Editing a nanobody against a RelE/ParE family toxin

An arginine stands among the hydrophobic residues of a helix on this target, a type II toxin-antitoxin system RelE/ParE family toxin from Pseudomonadota. The binder is a nanobody (VHH). All structures and binding changes described here are a computer model's predictions, not laboratory observations.

Target sequence: MKRVFKTKTFDRWARKVVSDLLLCQAASEIEQGLFEADLGGGVCKKRVAVPGRGTSGSTRTLVAKKHRSAIFFLAGREKSQPGSDFSDKEVDATKIIASRLQAADAQKLDELLAAEILKEICNGK

Starting nanobody: QVQLQESGGGLVQAGGSLRLSCAASGSIGRIYLGGWYRQAPGKQREFVAISLGEDIGYAGSVKGRFTISRDNAKNTVYLQMNSLEPEDTAVYYCNVWDRNGDYWGQGTQVTVSA

Residues are numbered sequentially along each chain, not by an antibody scheme. The arginine is the target's R100, and the nanobody's W97 lies against it. Other target residues at the site include I96 and I97 nearby, K8 and T9 near the start of the chain, and a stretch from K108 to I117. Each mutant carries one edit and is compared with the template, the best design up to that point. Edits always refer to the nanobody.

1. What does G57P do in CDR2, where the glycine only grazes the target's A115 and I117? Result: Predicted binding is far weaker, and the template stays. The model cannot place the mutant with confidence, so there are no contacts to read. Proline adds bulk and restricts the backbone, and either could matter here.

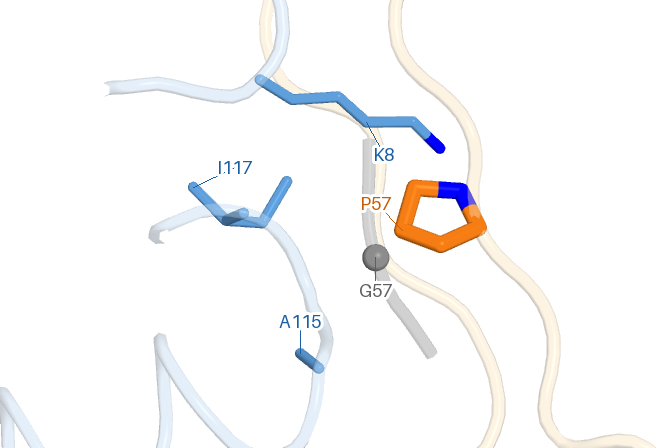
G57P near the target's K8, A115 and I117, with the old side chain gray, the new one orange and target residues blue, as in all the close-ups. Dashes in these pictures mark polar contacts in a single prediction; some don't hold up in repeat predictions, and the text doesn't count them.

2. How does L33F fare in CDR1, where the leucine has no lasting contact with the target? Result: Computed binding goes up, and this mutant becomes the template. F33 only brushes the target's K108 and L112, but the nanobody's Y37 and I50 now both pack against the target's E111. The larger ring may help by settling its neighbors into a closer fit.

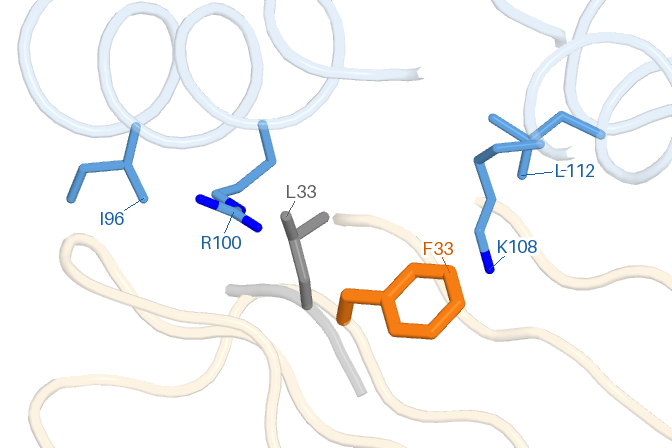
L33F with the target's I96, R100, K108 and L112.

3. What follows from N100Q in CDR3, which lengthens an asparagine in faint contact with the target's R100? Result: Predicted affinity is about the same, so the edit is not kept. The glutamine finds no stable partner on the target, suggesting that the original contact contributes little.

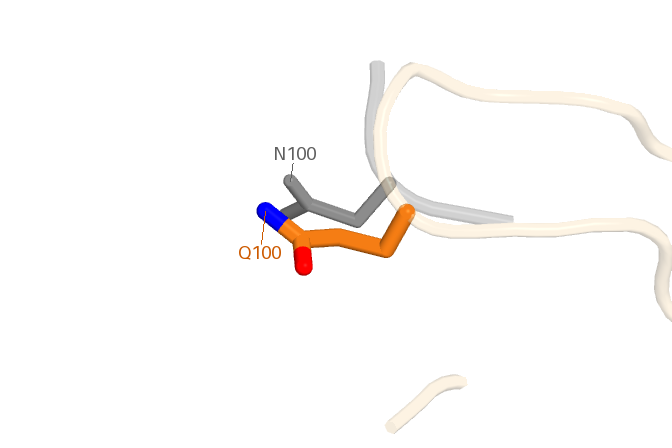
N100Q, with the old binder laid onto the new pose and no target residue near enough to draw.

4. What happens with D55E in CDR2? The aspartate hydrogen-bonds to the backbone of the target's K8 and T9 and to the T9 side chain, and it packs against K8, T9 and I117. Result: Predicted affinity falls, and D55 stays. Glutamate keeps the packing and the bonds to T9 but loses the bond to the K8 backbone, while the nanobody's Y32 comes off the target's A93. The charge is unchanged, so the extra length is the likely problem.

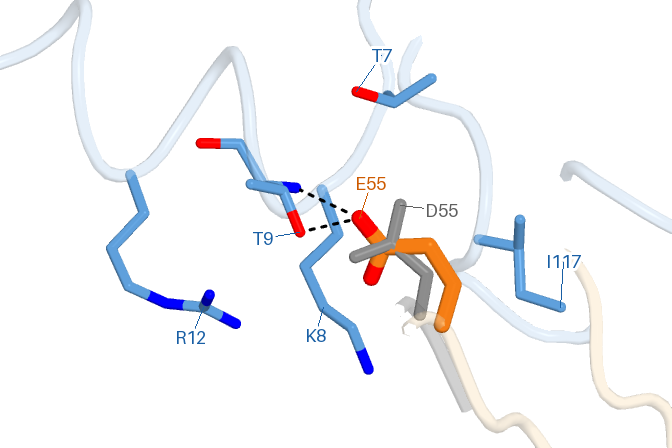
D55E with the target's T7, K8, T9, R12 and I117.

5. And D55R, which puts a positive charge in place of the aspartate bonded to the target's K8 and T9? Result: Computed binding goes down sharply, and the edit is dropped. No reliable pose emerges. Arginine is long and cannot accept hydrogen bonds as aspartate does, and the target's nearby K8 and R12 may repel it.

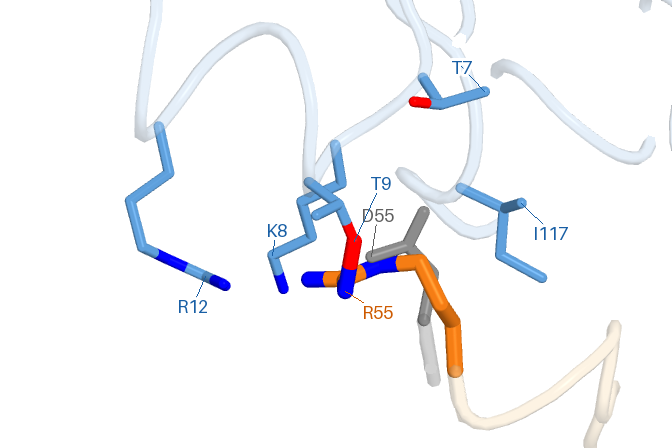
D55R with the target's T7, K8, T9, R12 and I117.

6. What about D55S, a small neutral side chain in place of that same aspartate at the target's K8 and T9? Result: Predicted binding is weaker, so the template is unchanged. Serine still packs on K8 and hydrogen-bonds to T9, but the backbone bonds are gone, as is the packing of the nanobody's I50 on the target's E111. A lone hydroxyl apparently cannot do the work of the carboxylate.

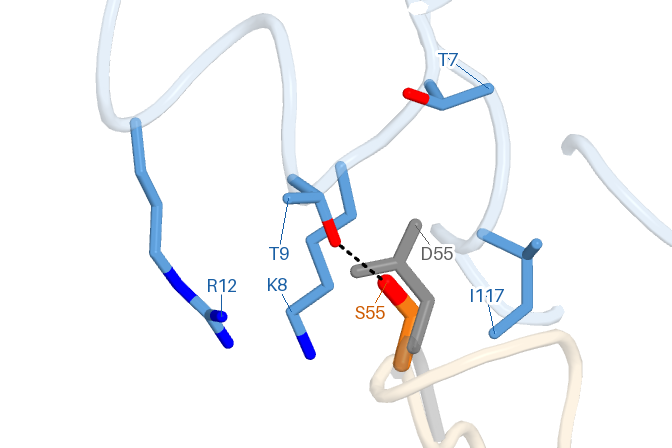
D55S with the target's T7, K8, T9, R12 and I117.

7. What is the effect of G53I in CDR2, where the glycine just reaches the target's I97? Result: Predicted affinity falls, and the glycine remains. I53 packs on I97, and salt bridges form from the nanobody's R45 and D55 to the target's E111 and R12, respectively. However, D55 loses its bond to the K8 backbone and its packing on I117. The branched side chain may shift the loop at a cost that the new contacts do not repay.

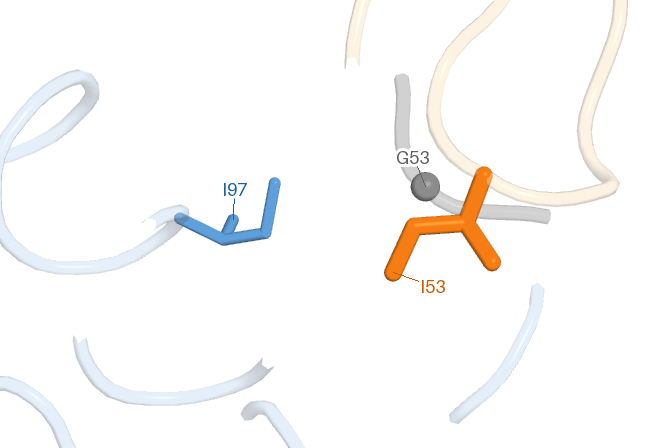
G53I with the target's I97.

8. How does G57F fare, placing an aromatic ring where glycine skims the target's A115 and I117? Result: Predicted binding is much weaker, and the edit is discarded. The model settles on no trustworthy arrangement of the complex. Since both proline and phenylalanine have this effect, the position may lack room or need glycine's backbone freedom.

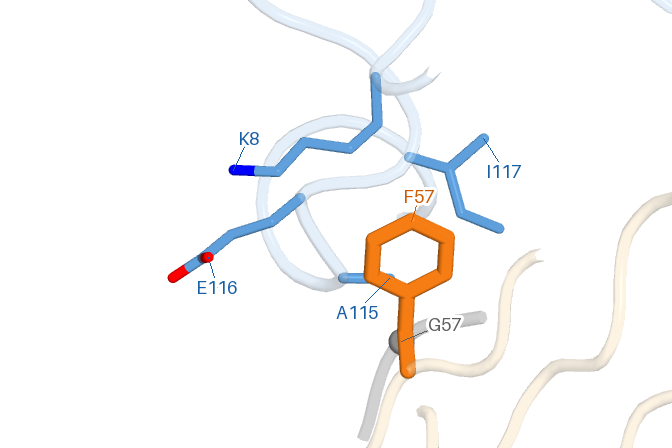
G57F with the target's K8, A115, E116 and I117.

9. What does the charge reversal E54K do in CDR2, where the glutamate lightly touches the target's T9? Result: Computed binding holds roughly steady, and the template stays. Lysine makes the same light contact, though the nanobody's I50 no longer packs on the target's E111. Charge seems to matter little at this position.

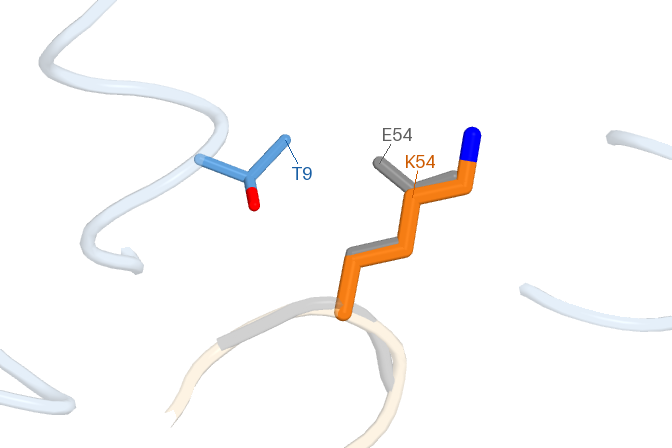
E54K with the target's T9.

10. And E54V, which trades that glutamate at the edge of the target's T9 for a short hydrophobic side chain? Result: Predicted affinity hardly moves, and E54 is retained. Valine packs on T9, but the nanobody's Y37 and I50 leave the target's E111, and D55 loses its bond to the K8 backbone. Gains and losses may cancel, or the position may simply be tolerant.

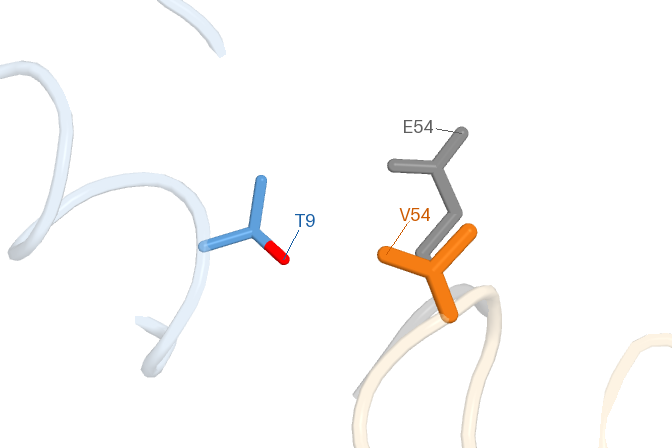
E54V with the target's T9.

11. What comes of I56L in CDR2, where the isoleucine hydrogen-bonds through its backbone to the target's K8? Result: Predicted binding is essentially unchanged, so the edit is not carried forward. The nanobody's I50 and D55 lose their packing on the target's E111 and I117, respectively, but the bond to K8 survives. A bond made by the main chain plausibly cares little which of these similar side chains is attached.

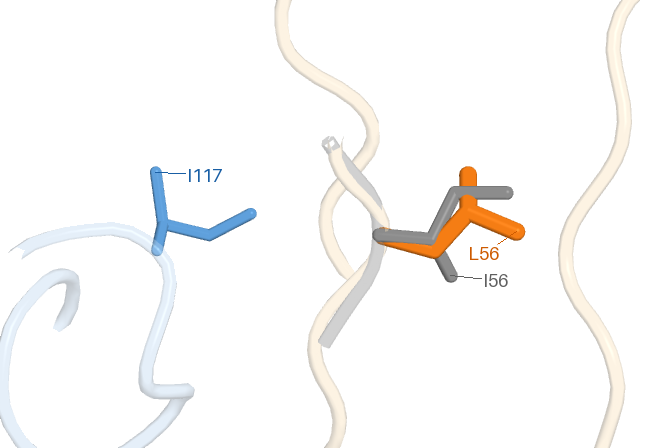
I56L with the target's I117.

12. What does G57Y do, setting a ring with a hydroxyl where glycine lies just within reach of the target's A115 and I117? Result: Predicted affinity falls steeply, and G57 stays. Again the model offers no dependable pose. The polar tip makes no evident difference, which fits a need for glycine's small size or flexibility.

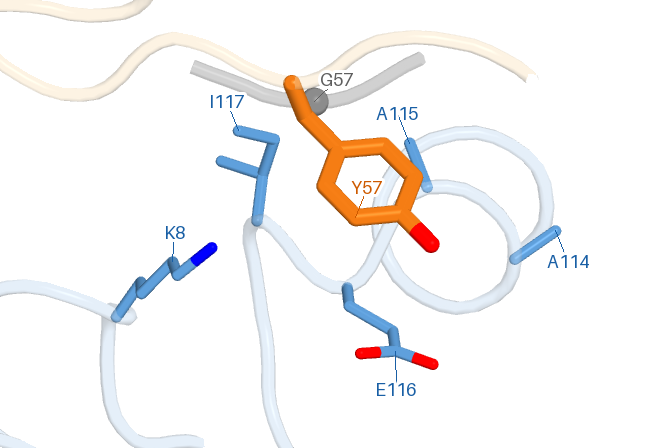
G57Y with the target's K8, A114, A115, E116 and I117.

13. How does D55Y compare with the aspartate, which bonds to the target's K8 and T9 and packs on I117? Result: Computed binding goes down a long way, and the edit is set aside. Tyrosine hydrogen-bonds to the target's T7 and packs on T7, T9 and I117. The aspartate's hydrogen bonds vanish, along with the backbone bond from the nanobody's I56 to K8. The ring probably pushes the loop out of register with this part of the target.

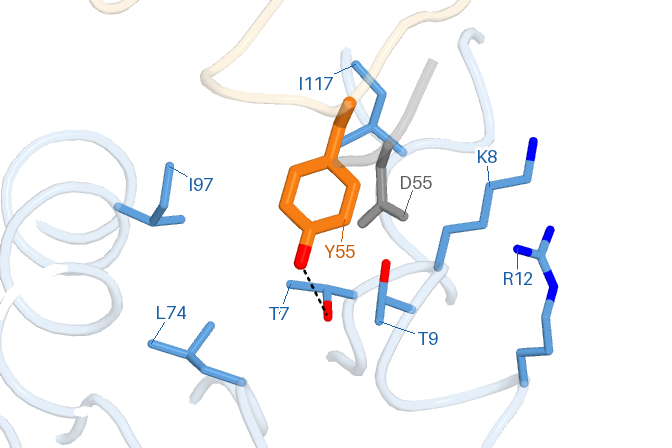
D55Y with the target's T7, K8, T9, R12, L74, I97 and I117.

14. What happens with I50L in CDR2, where the isoleucine packs against the target's E111 and L112? Result: Predicted binding is stronger, and the template now carries both L33F and I50L. Leucine touches the same residues, so the contacts do not explain the gain. Moving the branch farther from the backbone may suit the helix surface better.

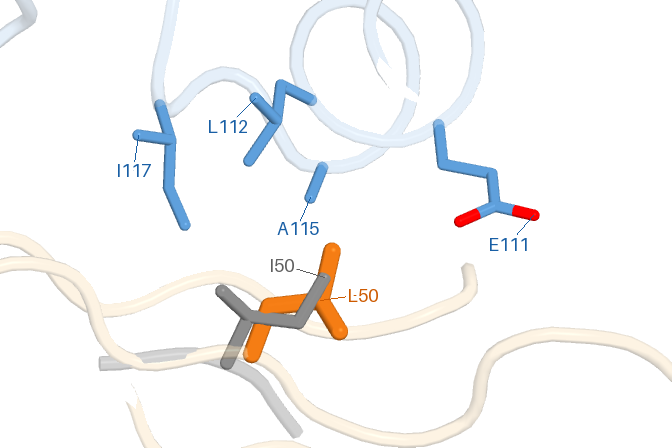
I50L with the target's E111, L112, A115 and I117.

15. What follows from L52Q in CDR2, where the leucine nestles against the target's I97, L101 and I117? Result: Predicted affinity falls greatly, and L52 is kept. Of those partners, glutamine retains only I97. The nanobody's N95 gains a hydrogen bond to the target's R100, but Y37 and L50 lose their packing on E111, and F47 on A114. A polar amide is probably a poor match for this hydrophobic patch.

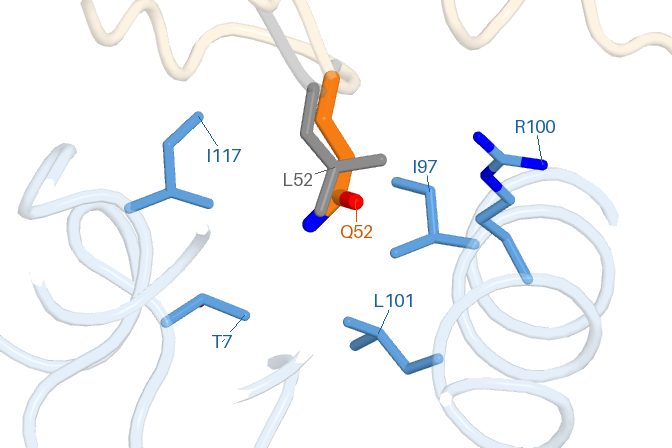
L52Q with the target's T7, I97, R100, L101 and I117.

16. And L52Y, which offers the target's I97, L101 and I117 an aromatic ring instead of the leucine? Result: Predicted binding is far weaker, leaving the template as it is. Tyrosine keeps all those partners and adds R100. The nanobody's W97 picks up the target's I96, while L50 gains I117 and loses E111. More contact need not mean a better fit, and the ring may be too large or its hydroxyl badly placed.

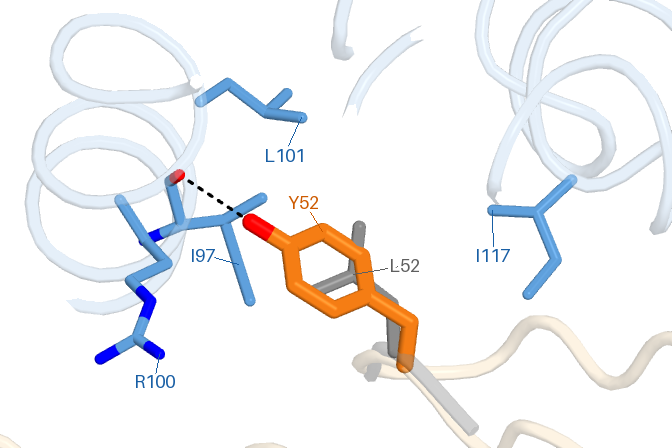
L52Y with the target's I97, R100, L101 and I117.

17. What does R99E do in CDR3, reversing the charge of an arginine that packs on the target's I96? Result: Computed binding goes up, and the edit joins the template. E99 forms a salt bridge with the target's R100. The nanobody's I31 now packs on A93 and I96 as Y32 leaves I96, and its K63 pairs with the target's E116. Replacing a like charge near R100 with an opposite one is the likely reason, though the other shifts may contribute.

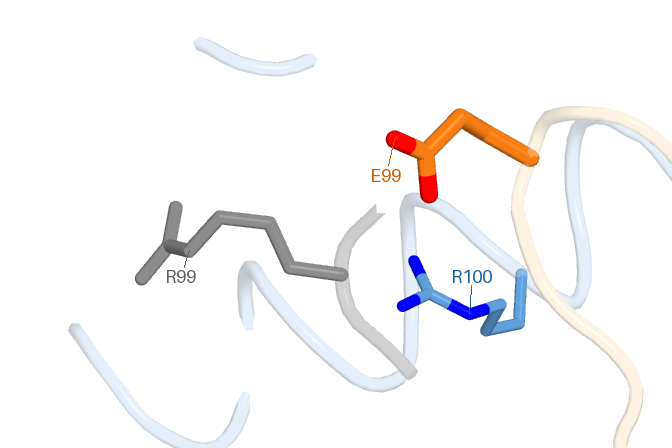
R99E with the target's R100, the old binder laid onto the new pose.

18. How does D55W fare on this template, where the aspartate packs on the target's K8 and T9 and hydrogen-bonds to the backbone and side chain of T9? Result: Predicted affinity falls heavily, and D55 remains. The model finds no convincing way to dock the mutant. Tryptophan is probably too bulky, and it lacks the carboxylate that makes those bonds.

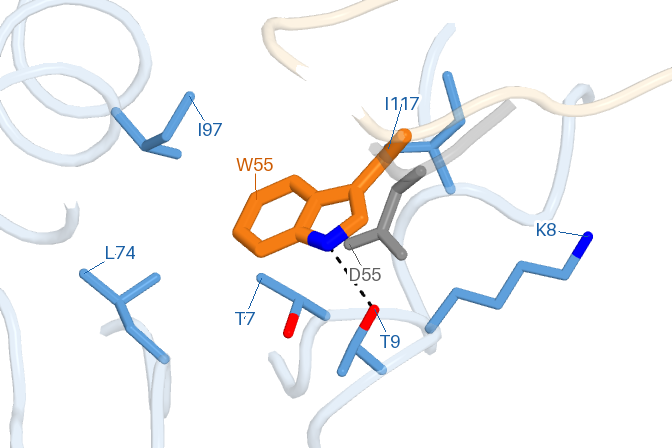
D55W with the target's T7, K8, T9, L74, I97 and I117.

The best design carries L33F, I50L and R99E. Its predicted binding is far stronger than that of the starting nanobody, and its interface is modelled with confidence.

Final nanobody: QVQLQESGGGLVQAGGSLRLSCAASGSIGRIYFGGWYRQAPGKQREFVALSLGEDIGYAGSVKGRFTISRDNAKNTVYLQMNSLEPEDTAVYYCNVWDENGDYWGQGTQVTVSA

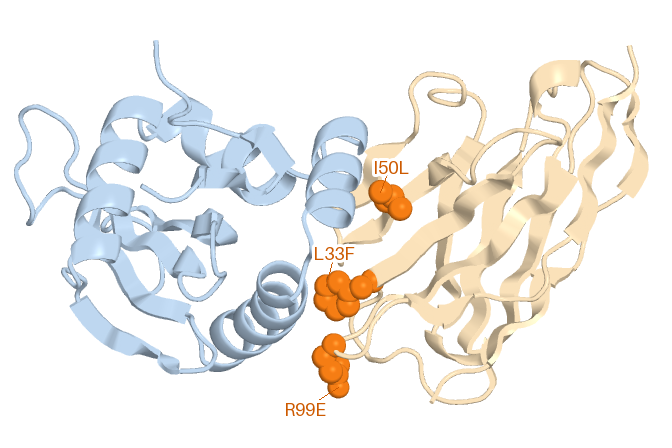
The whole final complex, with the target pale blue, the binder pale orange and the side chains that differ from the start as orange spheres.

What does this target want from a binder? The predictions favor a short carboxylate at nanobody position 55, bonded to the target's T9, with the backbone of position 56 holding K8. They favor leucine at 52 against the target's I97, L101 and I117, leucine at 50 against E111 and A115, and an acid at 99 opposite R100. Phenylalanine is preferred to leucine at 33, and in the final model it lies on I96, I97 and R100.

Other nanobody residues support the modelled interface but are untested by edits. I31 covers the target's A93 and I96, Y37 bonds to E111, F47 rests on E111, A114 and A115, and W97 spans R100, A104, K108 and L112. The nanobody's K63 and D102 form salt bridges with the target's E116 and K108, respectively.

Nanobody positions 54, 56 and 100 tolerate the edits tried, with no predicted gain. The predictions argue against proline or aromatic rings in place of G57, a branched side chain at G53, a polar or aromatic residue at 52, and every tested substitute for D55, above all the large ones.